Substitutions in an antibody Fv against a TusA-related sulfurtransferase

The target was a bacterial TusA-related sulfurtransferase, or possibly one domain of it. Its site took in a helical stretch carrying Glu53, Leu56 and Glu60, strand residues including Glu65, Leu66, Ile67, Arg69 and Gln81, and a segment from Ala37 to Asp40.

Target sequence: MAVKFEQTGDGAYSLDVRGYSCPHPQMYTKKALEKMAAGDVLTLQFDNPSSGESILAMCESSGNELIDRADGSDGSTWKIQKA

Starting Fv: VH: DVQLQESGPSLVKPSQTLSLTCSVTGDSIRYRSWSWIRKFPGNRLEYMGYVGLSGSAHYNPSLKSRISITRDTSKNQYYLDLNSVTTEDTATYYCANKRLDYWGQGTLVTVSA VL: DIVLTQSPATLSVTPGNSVSLSCRASQSVDRSLHWYQQKSHESPRLLIKYAYRRDSGIPSRFRGRGRGTRFRLSINSVETEDFGMYFCQQSPSKNRTFGGGTKLEIK

This is the structural model for those sequences.
Amino acid sequence: MAVKFEQTGDGAYSLDVRGYSCPHPQMYTKKALEKMAAGDVLTLQFDNPSSGESILAMCESSGNELIDRADGSDGSTWKIQKA
Amino acid sequence: DVQLQESGPSLVKPSQTLSLTCSVTGDSIRYRSWSWIRKFPGNRLEYMGYVGLSGSAHYNPSLKSRISITRDTSKNQYYLDLNSVTTEDTATYYCANKRLDYWGQGTLVTVSA
Amino acid sequence: DIVLTQSPATLSVTPGNSVSLSCRASQSVDRSLHWYQQKSHESPRLLIKYAYRRDSGIPSRFRGRGRGTRFRLSINSVETEDFGMYFCQQSPSKNRTFGGGTKLEIK
């Protein structure tokens, strides 16, 4: 499954990393955020349960902020604001 | 949705420790970083520091030797301890998330003999 | 520390007129400059994040602009509810700082 990083609007991006396992969701999320300007928002989809904790840790270390969280049985959709 | 409420003493004597609690409802505190801010008489705001997702903290360098910010995820609370207070620590204290888009109502703490 | 200098300290305006508030940073904060309103006996209220992004529920008459070291908050057609204090705040540094504030008052 190919990683899809797309701009969905002005200052808005999406990244779908469903189907990937540790450490790829966190690594791809970090790379995506590095390409974004401060204040831009990433909508992130992932489905590996352990990825949430690594993504949160990356956000804390980089200063990026989790601003919305929807977790379900089929995976998670999070919004992260680039610092 | 997310709500914050400060609690603690309104009067503290010089040289004592100021201890405040922020109670959070509407979400688990484990998913965010949480801050303390104070507003001095004269409308000056000072960012005091935050506690992060891992439970580690970052402090304003001007307060570093006196400040501790901790959390208890089981109680959904986080805390401020400010040691060795003087009258210059008289301020309104706010809890807030690190983004500073959710704020408590503020609590006035007076340091006086 | 990154020092934020707000001007003017006080701005008197008749409702219906427009105003612009200034915030200058001692070093570049890129777009990471945020604006807050605080009315008497209330907590600060976020208006604008990252120079231009209005927070949810903020009326469109509030507009932010700027990048680097110079930022402005514009209020088009000031309403009576807009009077109060306005602060800028920077976030690239972990040691966040606020400006000294601008008081917006009725003329």

Every structure here, and every gain, loss or lack of change in binding, was computed rather than measured. Binder residues are marked heavy or light and numbered sequentially along each chain, not by an antibody scheme; residues without a chain label are the target's. Each step was made on, and compared with, the best design so far, called the template.

In the starting model, heavy Asp27 paired with Arg69, heavy Tyr31 lay against Leu56 and Arg69, and heavy Leu53 and Ser54 met the helix. Heavy Arg99 and light Arg96 formed salt bridges with Glu65, while light Tyr50 and Arg53 sat by Gly39.

Step 1. Heavy L53A with light Y50Q was predicted to bind much more weakly. Heavy Leu53, in CDR-H2, had rested on Leu56 and Glu60, and light Tyr50, in CDR-L2, had covered Ala38, Gly39, Gln81 and Ala83. The variant could not be placed reliably, perhaps because both patches lost nonpolar surface at once.

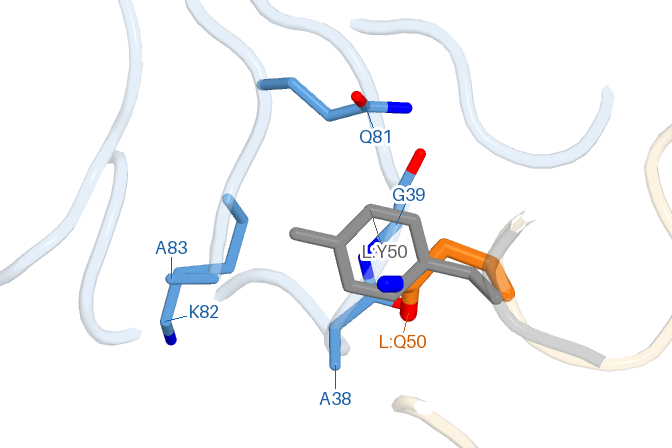
Light Y50Q, laid onto the template's pose, beside Ala38, Gly39 and Gln81, with the old side chain gray, the new one orange and target residues blue. Throughout, dashed lines are the polar contacts of just the one model drawn; the discussion ignores those that don't recur across predictions.

Step 2. Heavy Y31W, R32W and S54K with light R53V also gave much weaker predicted binding. No dependable complex emerged. Two adjacent tryptophans may have crowded CDR-H1 against the target, and valine could not supply light Arg53's hydrogen bond to the Gly39 backbone, but no single cause was isolated.

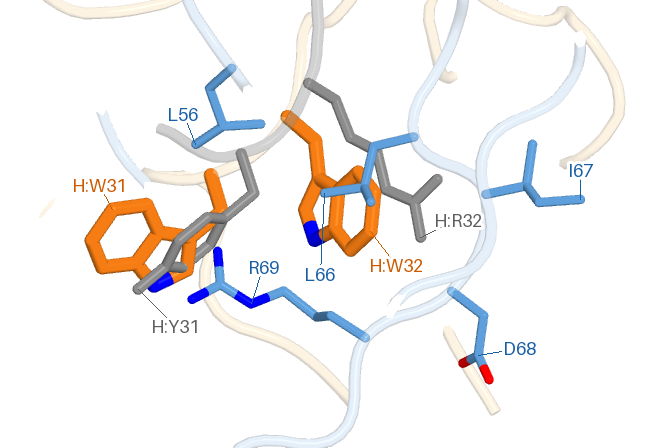
Heavy Y31W and R32W near Leu56, Leu66, Ile67 and Arg69.

Step 3. Heavy R32V with L53M left predicted binding about the same, and the template stayed. Methionine, a flexible hydrophobe, reproduced leucine's packing on Leu56 and Glu60 and kept the backbone hydrogen bond to Glu60. Heavy Arg32 had only grazed Leu66 and Ile67, so little seemed lost when valine fell out of contact.

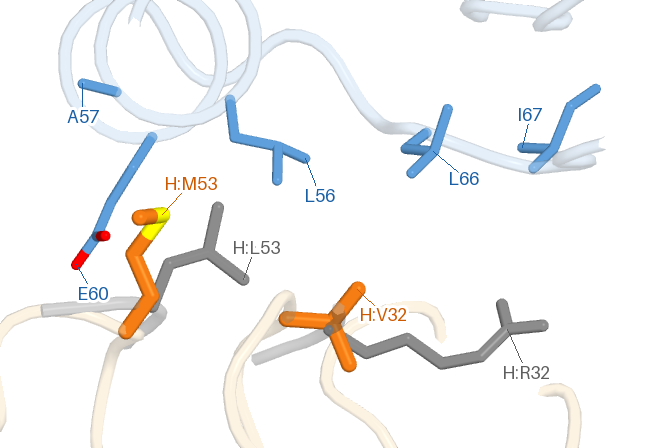
Heavy L53M and R32V with Leu56, Glu60, Leu66 and Ile67.

Step 4. With heavy R99I and light N95P, the Fv was predicted to bind much more tightly, and this became the template. Heavy Ile99, in CDR-H3, still packed against Glu65 but gave up arginine's salt bridge there and its contacts with Ile67 and Gln81. Heavy Lys98 took over the pairing with Glu65, heavy Arg30 paired with Glu53, and heavy Arg32 hydrogen-bonded to the Leu66 backbone. Light residue 95 had no lasting contact in either form. The shorter side chain may have let the loops settle closer, though proline could also have helped by stiffening CDR-L3.

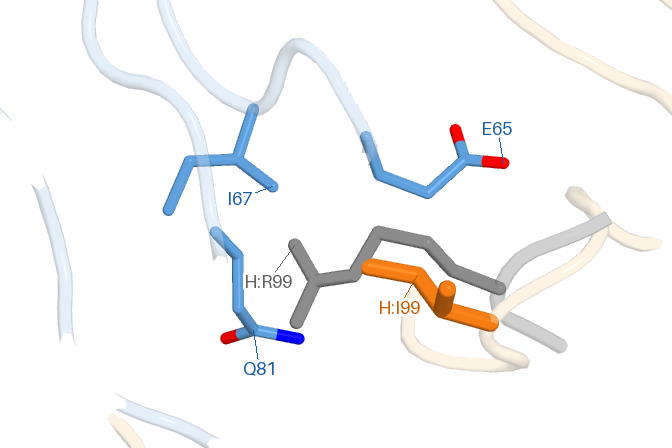
Heavy R99I with Glu65, Ile67 and Gln81.

Step 5. Heavy L53P alone brought another large gain in predicted binding and was carried forward. Proline kept the packing on Leu56 and Glu60 but, lacking an amide hydrogen, lost the backbone bond to Glu60. Elsewhere, heavy Arg32 traded its Leu66 bond for packing on Ile67, heavy Ser33 bonded to Glu65 as heavy Lys98 let go, and light Tyr50 bonded to Gln81. The ring probably held CDR-H2 in a shape that suited the helix.

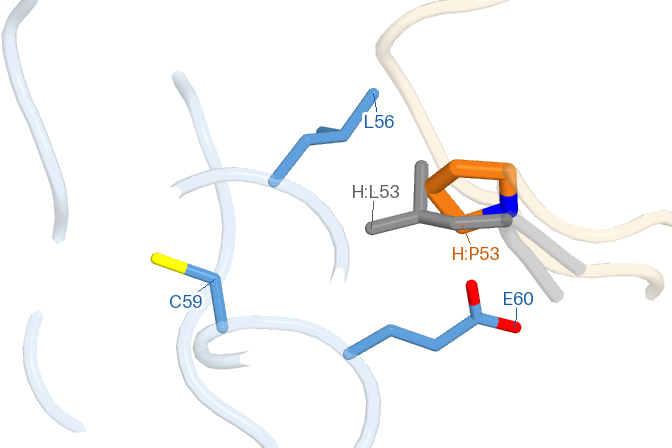
Heavy L53P against Leu56, Cys59 and Glu60.

Step 6. Heavy P53I, S56G and I99L with light R31M was predicted to bind much more weakly. Heavy Ile53 regained the backbone bond to Glu60 but packed only on Leu56, while heavy Leu99 still lay against Glu65. Heavy Gly56 and light Met31 lost faint contacts with Glu60 and with Ala37 and Ala38, respectively. Light Arg53 gained contacts at Ala38 and Gly39, but the heavy Ser33 and light Tyr50 bonds from step 5 disappeared, suggesting that the fit had shifted.

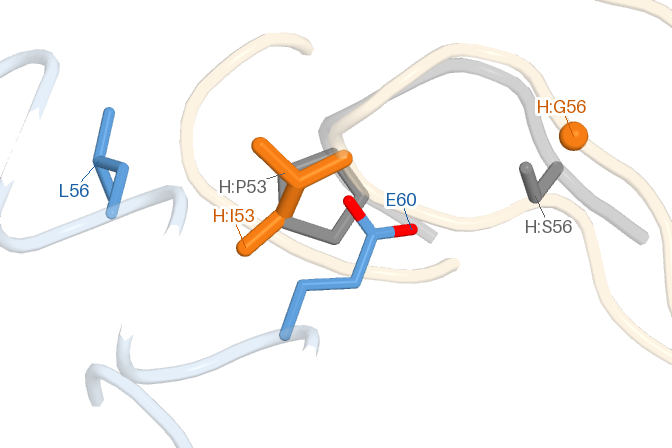
Heavy P53I and S56G beside Leu56 and Glu60.

Step 7. For heavy D27W, S28E and R30H with light Y50D, predicted binding fell sharply. No trustworthy pose was found. The substitutions removed the CDR-H1 charges that had paired with Arg69 and Glu53, and replaced the ring over Ala38 and Gly39 with a carboxylate not far from Asp40. Any of these could have contributed.

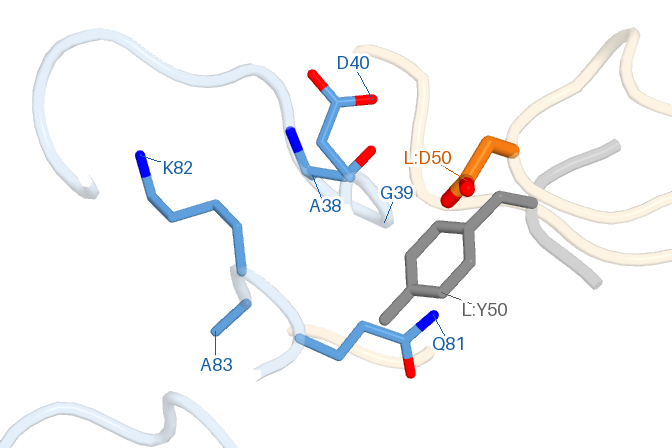
Light Y50D near Ala38, Gly39, Asp40 and Gln81.

Step 8. Heavy P53I with I99D was predicted to bind more weakly. Heavy Ile53 packed on Leu56 and Glu60 and restored the backbone bond, while heavy Asp99 put a negative charge beside Glu65, a likely repulsion. Heavy Ser33 lost its bonds to Glu65 and light Tyr50 its bond to Gln81. Heavy Lys98 and light Lys49 took up those partners, and heavy Arg32 returned to Leu66, apparently without making up the loss.

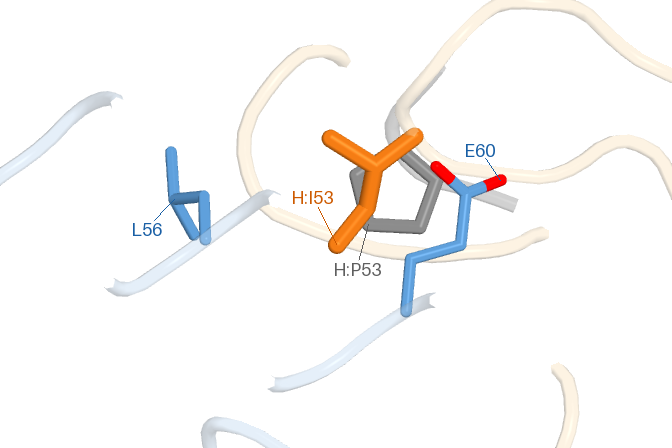
Heavy P53I with Leu56 and Glu60.

Step 9. The combination of heavy R32V, S33L and S54H with light Y52N was predicted to bind far more weakly. Its position on the target was uncertain. In the template, heavy Arg32 had bonded to the Ile67 backbone, and heavy Ser33 and Ser54 had held Glu65 and Glu60 through both backbone and side chain. Larger residues may not have fitted where those small hydroxyls met the carboxylates. Light Tyr52 had merely brushed Asp10.

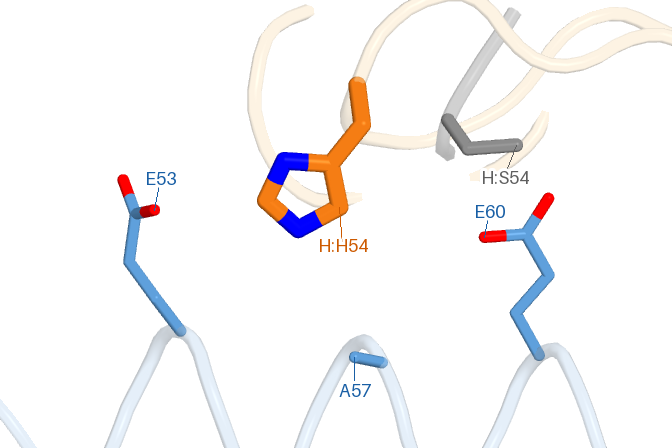
Heavy S54H near Glu53, Ala57 and Glu60.

Step 10. Heavy R30D with G52R weakened predicted binding. Reversing the charge at heavy 30 exchanged the Glu53 salt bridge for one with Arg69, already the partner of heavy Asp27. Heavy Arg52 packed on Glu60, which glycine had scarcely reached, and heavy Pro53 lost its own packing there. Both changes may have loosened the hold on the helix.

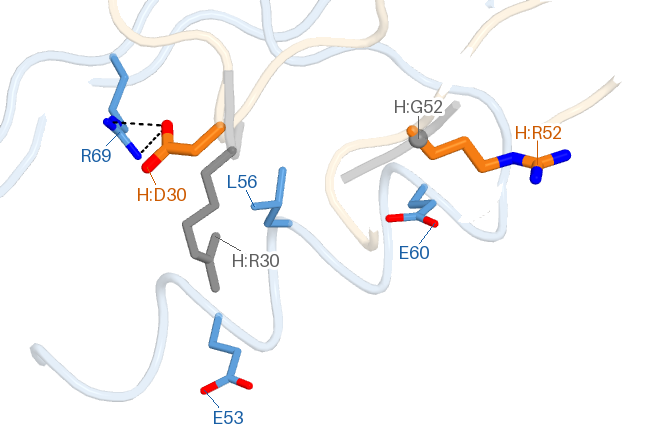
Heavy R30D and G52R with Glu53, Leu56, Glu60 and Arg69.

Step 11. Light S93E made no appreciable difference to predicted binding and was not kept. Neither serine nor glutamate at this CDR-L3 position made sustained contact with the target.

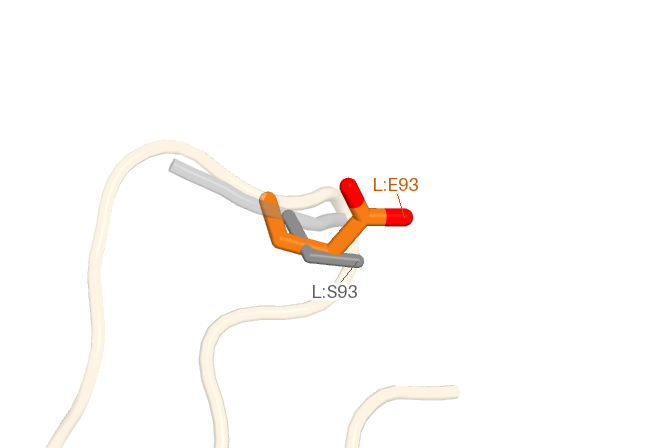
Light S93E, with no target residue close enough to be drawn.

Step 12. Heavy S56R with light Y50F, P92K and R96F was predicted to bind more tightly, and all four entered the template. Light Phe50 kept the ring over Ala38 and Gly39 and packed on Gln81 instead of hydrogen-bonding to it. Heavy Arg56, like serine, only skimmed Glu60. Light Arg96 had by now lost its Glu65 bridge, and neither light 92 nor 96 held the target before or after. These contacts did not clearly explain the gain.

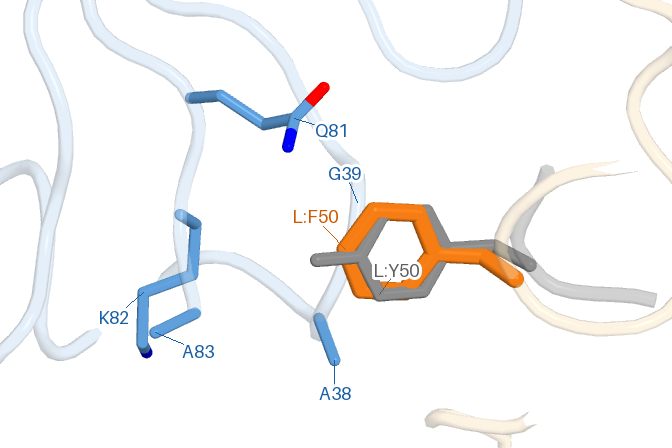
Light Y50F over Ala38, Gly39 and Gln81.

Step 13. Predicted binding was essentially unchanged by heavy R32Y, so arginine remained. Tyrosine gave up the bond to the Ile67 backbone but spread across Leu66, Ile67 and Arg69. Heavy Lys98 paired with Glu65 again, and heavy Tyr31 left Leu66. The gains and losses appeared to balance.

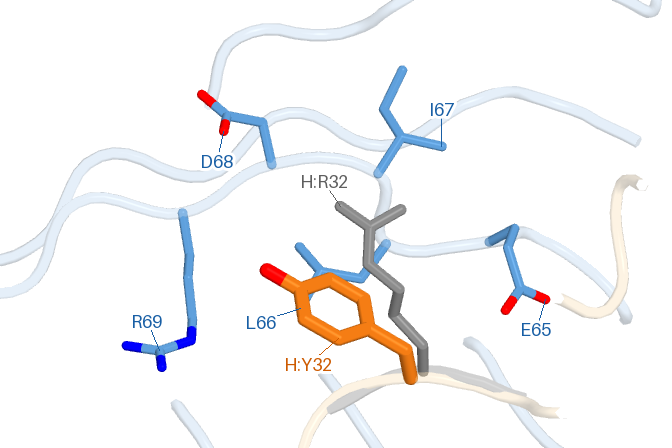
Heavy R32Y along Leu66, Ile67 and Arg69.

Step 14. Heavy Y31E with S33Y was predicted to bind much more weakly. Modelling gave no credible arrangement. Glutamate removed the ring that had lain on Leu66 and Arg69, and tyrosine was probably too bulky to reproduce heavy Ser33's close bonds with Glu65.

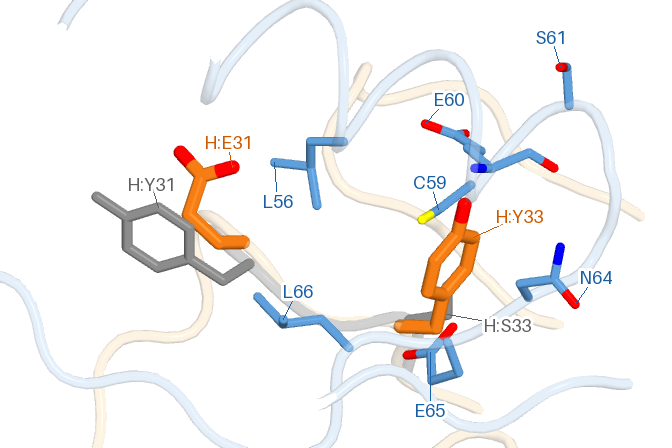
Heavy Y31E and S33Y, laid onto the template's pose, near Leu56, Glu60, Glu65 and Leu66.

Step 15. Heavy Y31I with light R31K led to weaker predicted binding. Isoleucine kept the Leu66 and Arg69 contacts and added Leu56, although heavy Arg32 stopped packing on Ile67. In CDR-L1, light Arg31 had by now bonded to the Ala38 backbone and paired with Asp40; lysine did neither, hardly reaching Ala37 and Ala38. Light Arg53 gained packing on Gly39. The missing guanidinium was a plausible cause, but was not tested alone.

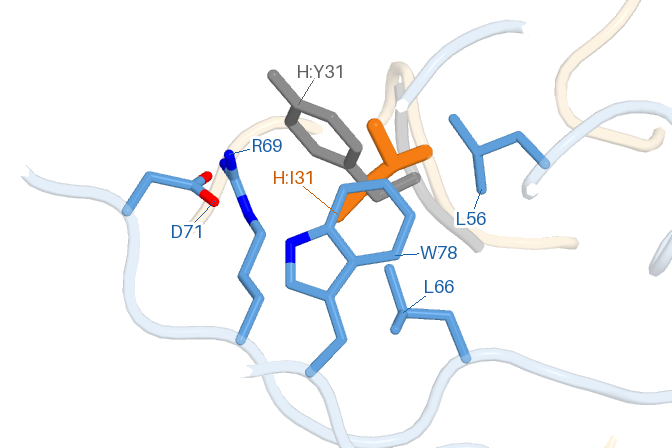
Heavy Y31I with Leu56, Leu66 and Arg69.

Step 16. Heavy D27E, Y31N and S33Y with light R53F was predicted to bind far more weakly. The complex could not be modelled with confidence. Heavy Glu27 kept the charge facing Arg69, but heavy 31 again turned smaller and polar and heavy 33 bulky. Phenylalanine could replace neither light Arg53's bond to Gly39 nor the salt bridge it now made with Asp40.

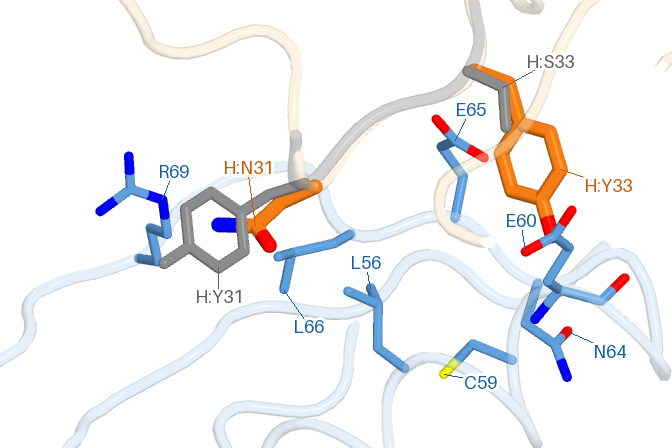
Heavy Y31N and S33Y, laid onto the template's pose, near Leu56, Glu65, Leu66 and Arg69.

Step 17. Light R53K was predicted to bind about as tightly as the template, which was retained. Lysine preserved both the Gly39 backbone bond and the Asp40 salt bridge, suggesting that either long cation served here.

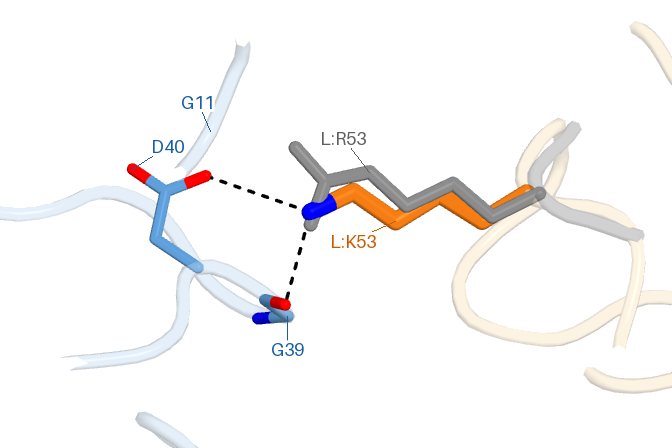
Light R53K with Gly11, Gly39 and Asp40.

The best design was the step 12 template, carrying heavy L53P, S56R and R99I and light Y50F, P92K, N95P and R96F. It had a confidently modelled interface and was predicted to bind much more tightly than the starting Fv.

Final Fv: VH: DVQLQESGPSLVKPSQTLSLTCSVTGDSIRYRSWSWIRKFPGNRLEYMGYVGPSGRAHYNPSLKSRISITRDTSKNQYYLDLNSVTTEDTATYYCANKILDYWGQGTLVTVSA VL: DIVLTQSPATLSVTPGNSVSLSCRASQSVDRSLHWYQQKSHESPRLLIKFAYRRDSGIPSRFRGRGRGTRFRLSINSVETEDFGMYFCQQSKSKPFTFGGGTKLEIK

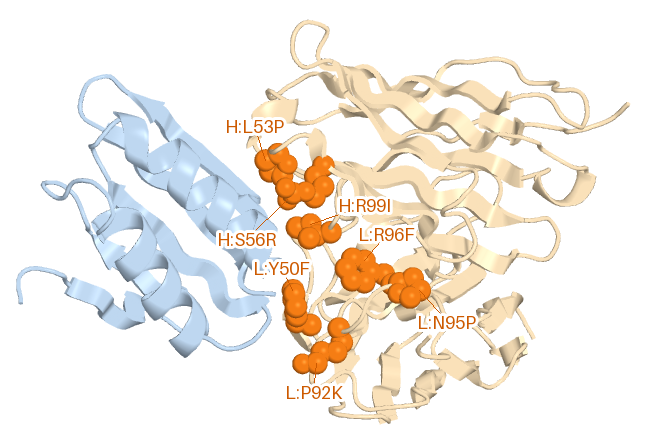
The final complex, with the target pale blue, the binder pale orange and side chains differing from the start as orange spheres.

The predictions favored proline at heavy 53, against Leu56 and Glu60, the only substitution to give a gain on its own. They also favored small hydroxyl residues at heavy 33 and 54 for Glu65 and Glu60, isoleucine at heavy 99, and aromatic rings at heavy 31, over Leu66 and Arg69, and light 50, over Ala38, Gly39 and Gln81. Complementary charges flanked these contacts: heavy Asp27 for Arg69, heavy Arg30 for Glu53, and light Arg31 with arginine or lysine at light 53 for Asp40. Heavy 32 accepted arginine or tyrosine along Ile67.

The predictions argued against bulk at heavy 33 or 54, an acid at heavy 99 beside Glu65, smaller polar residues in place of either ring, and loss of the flanking charges. Those warnings came from combined substitutions, so each position's share remained uncertain.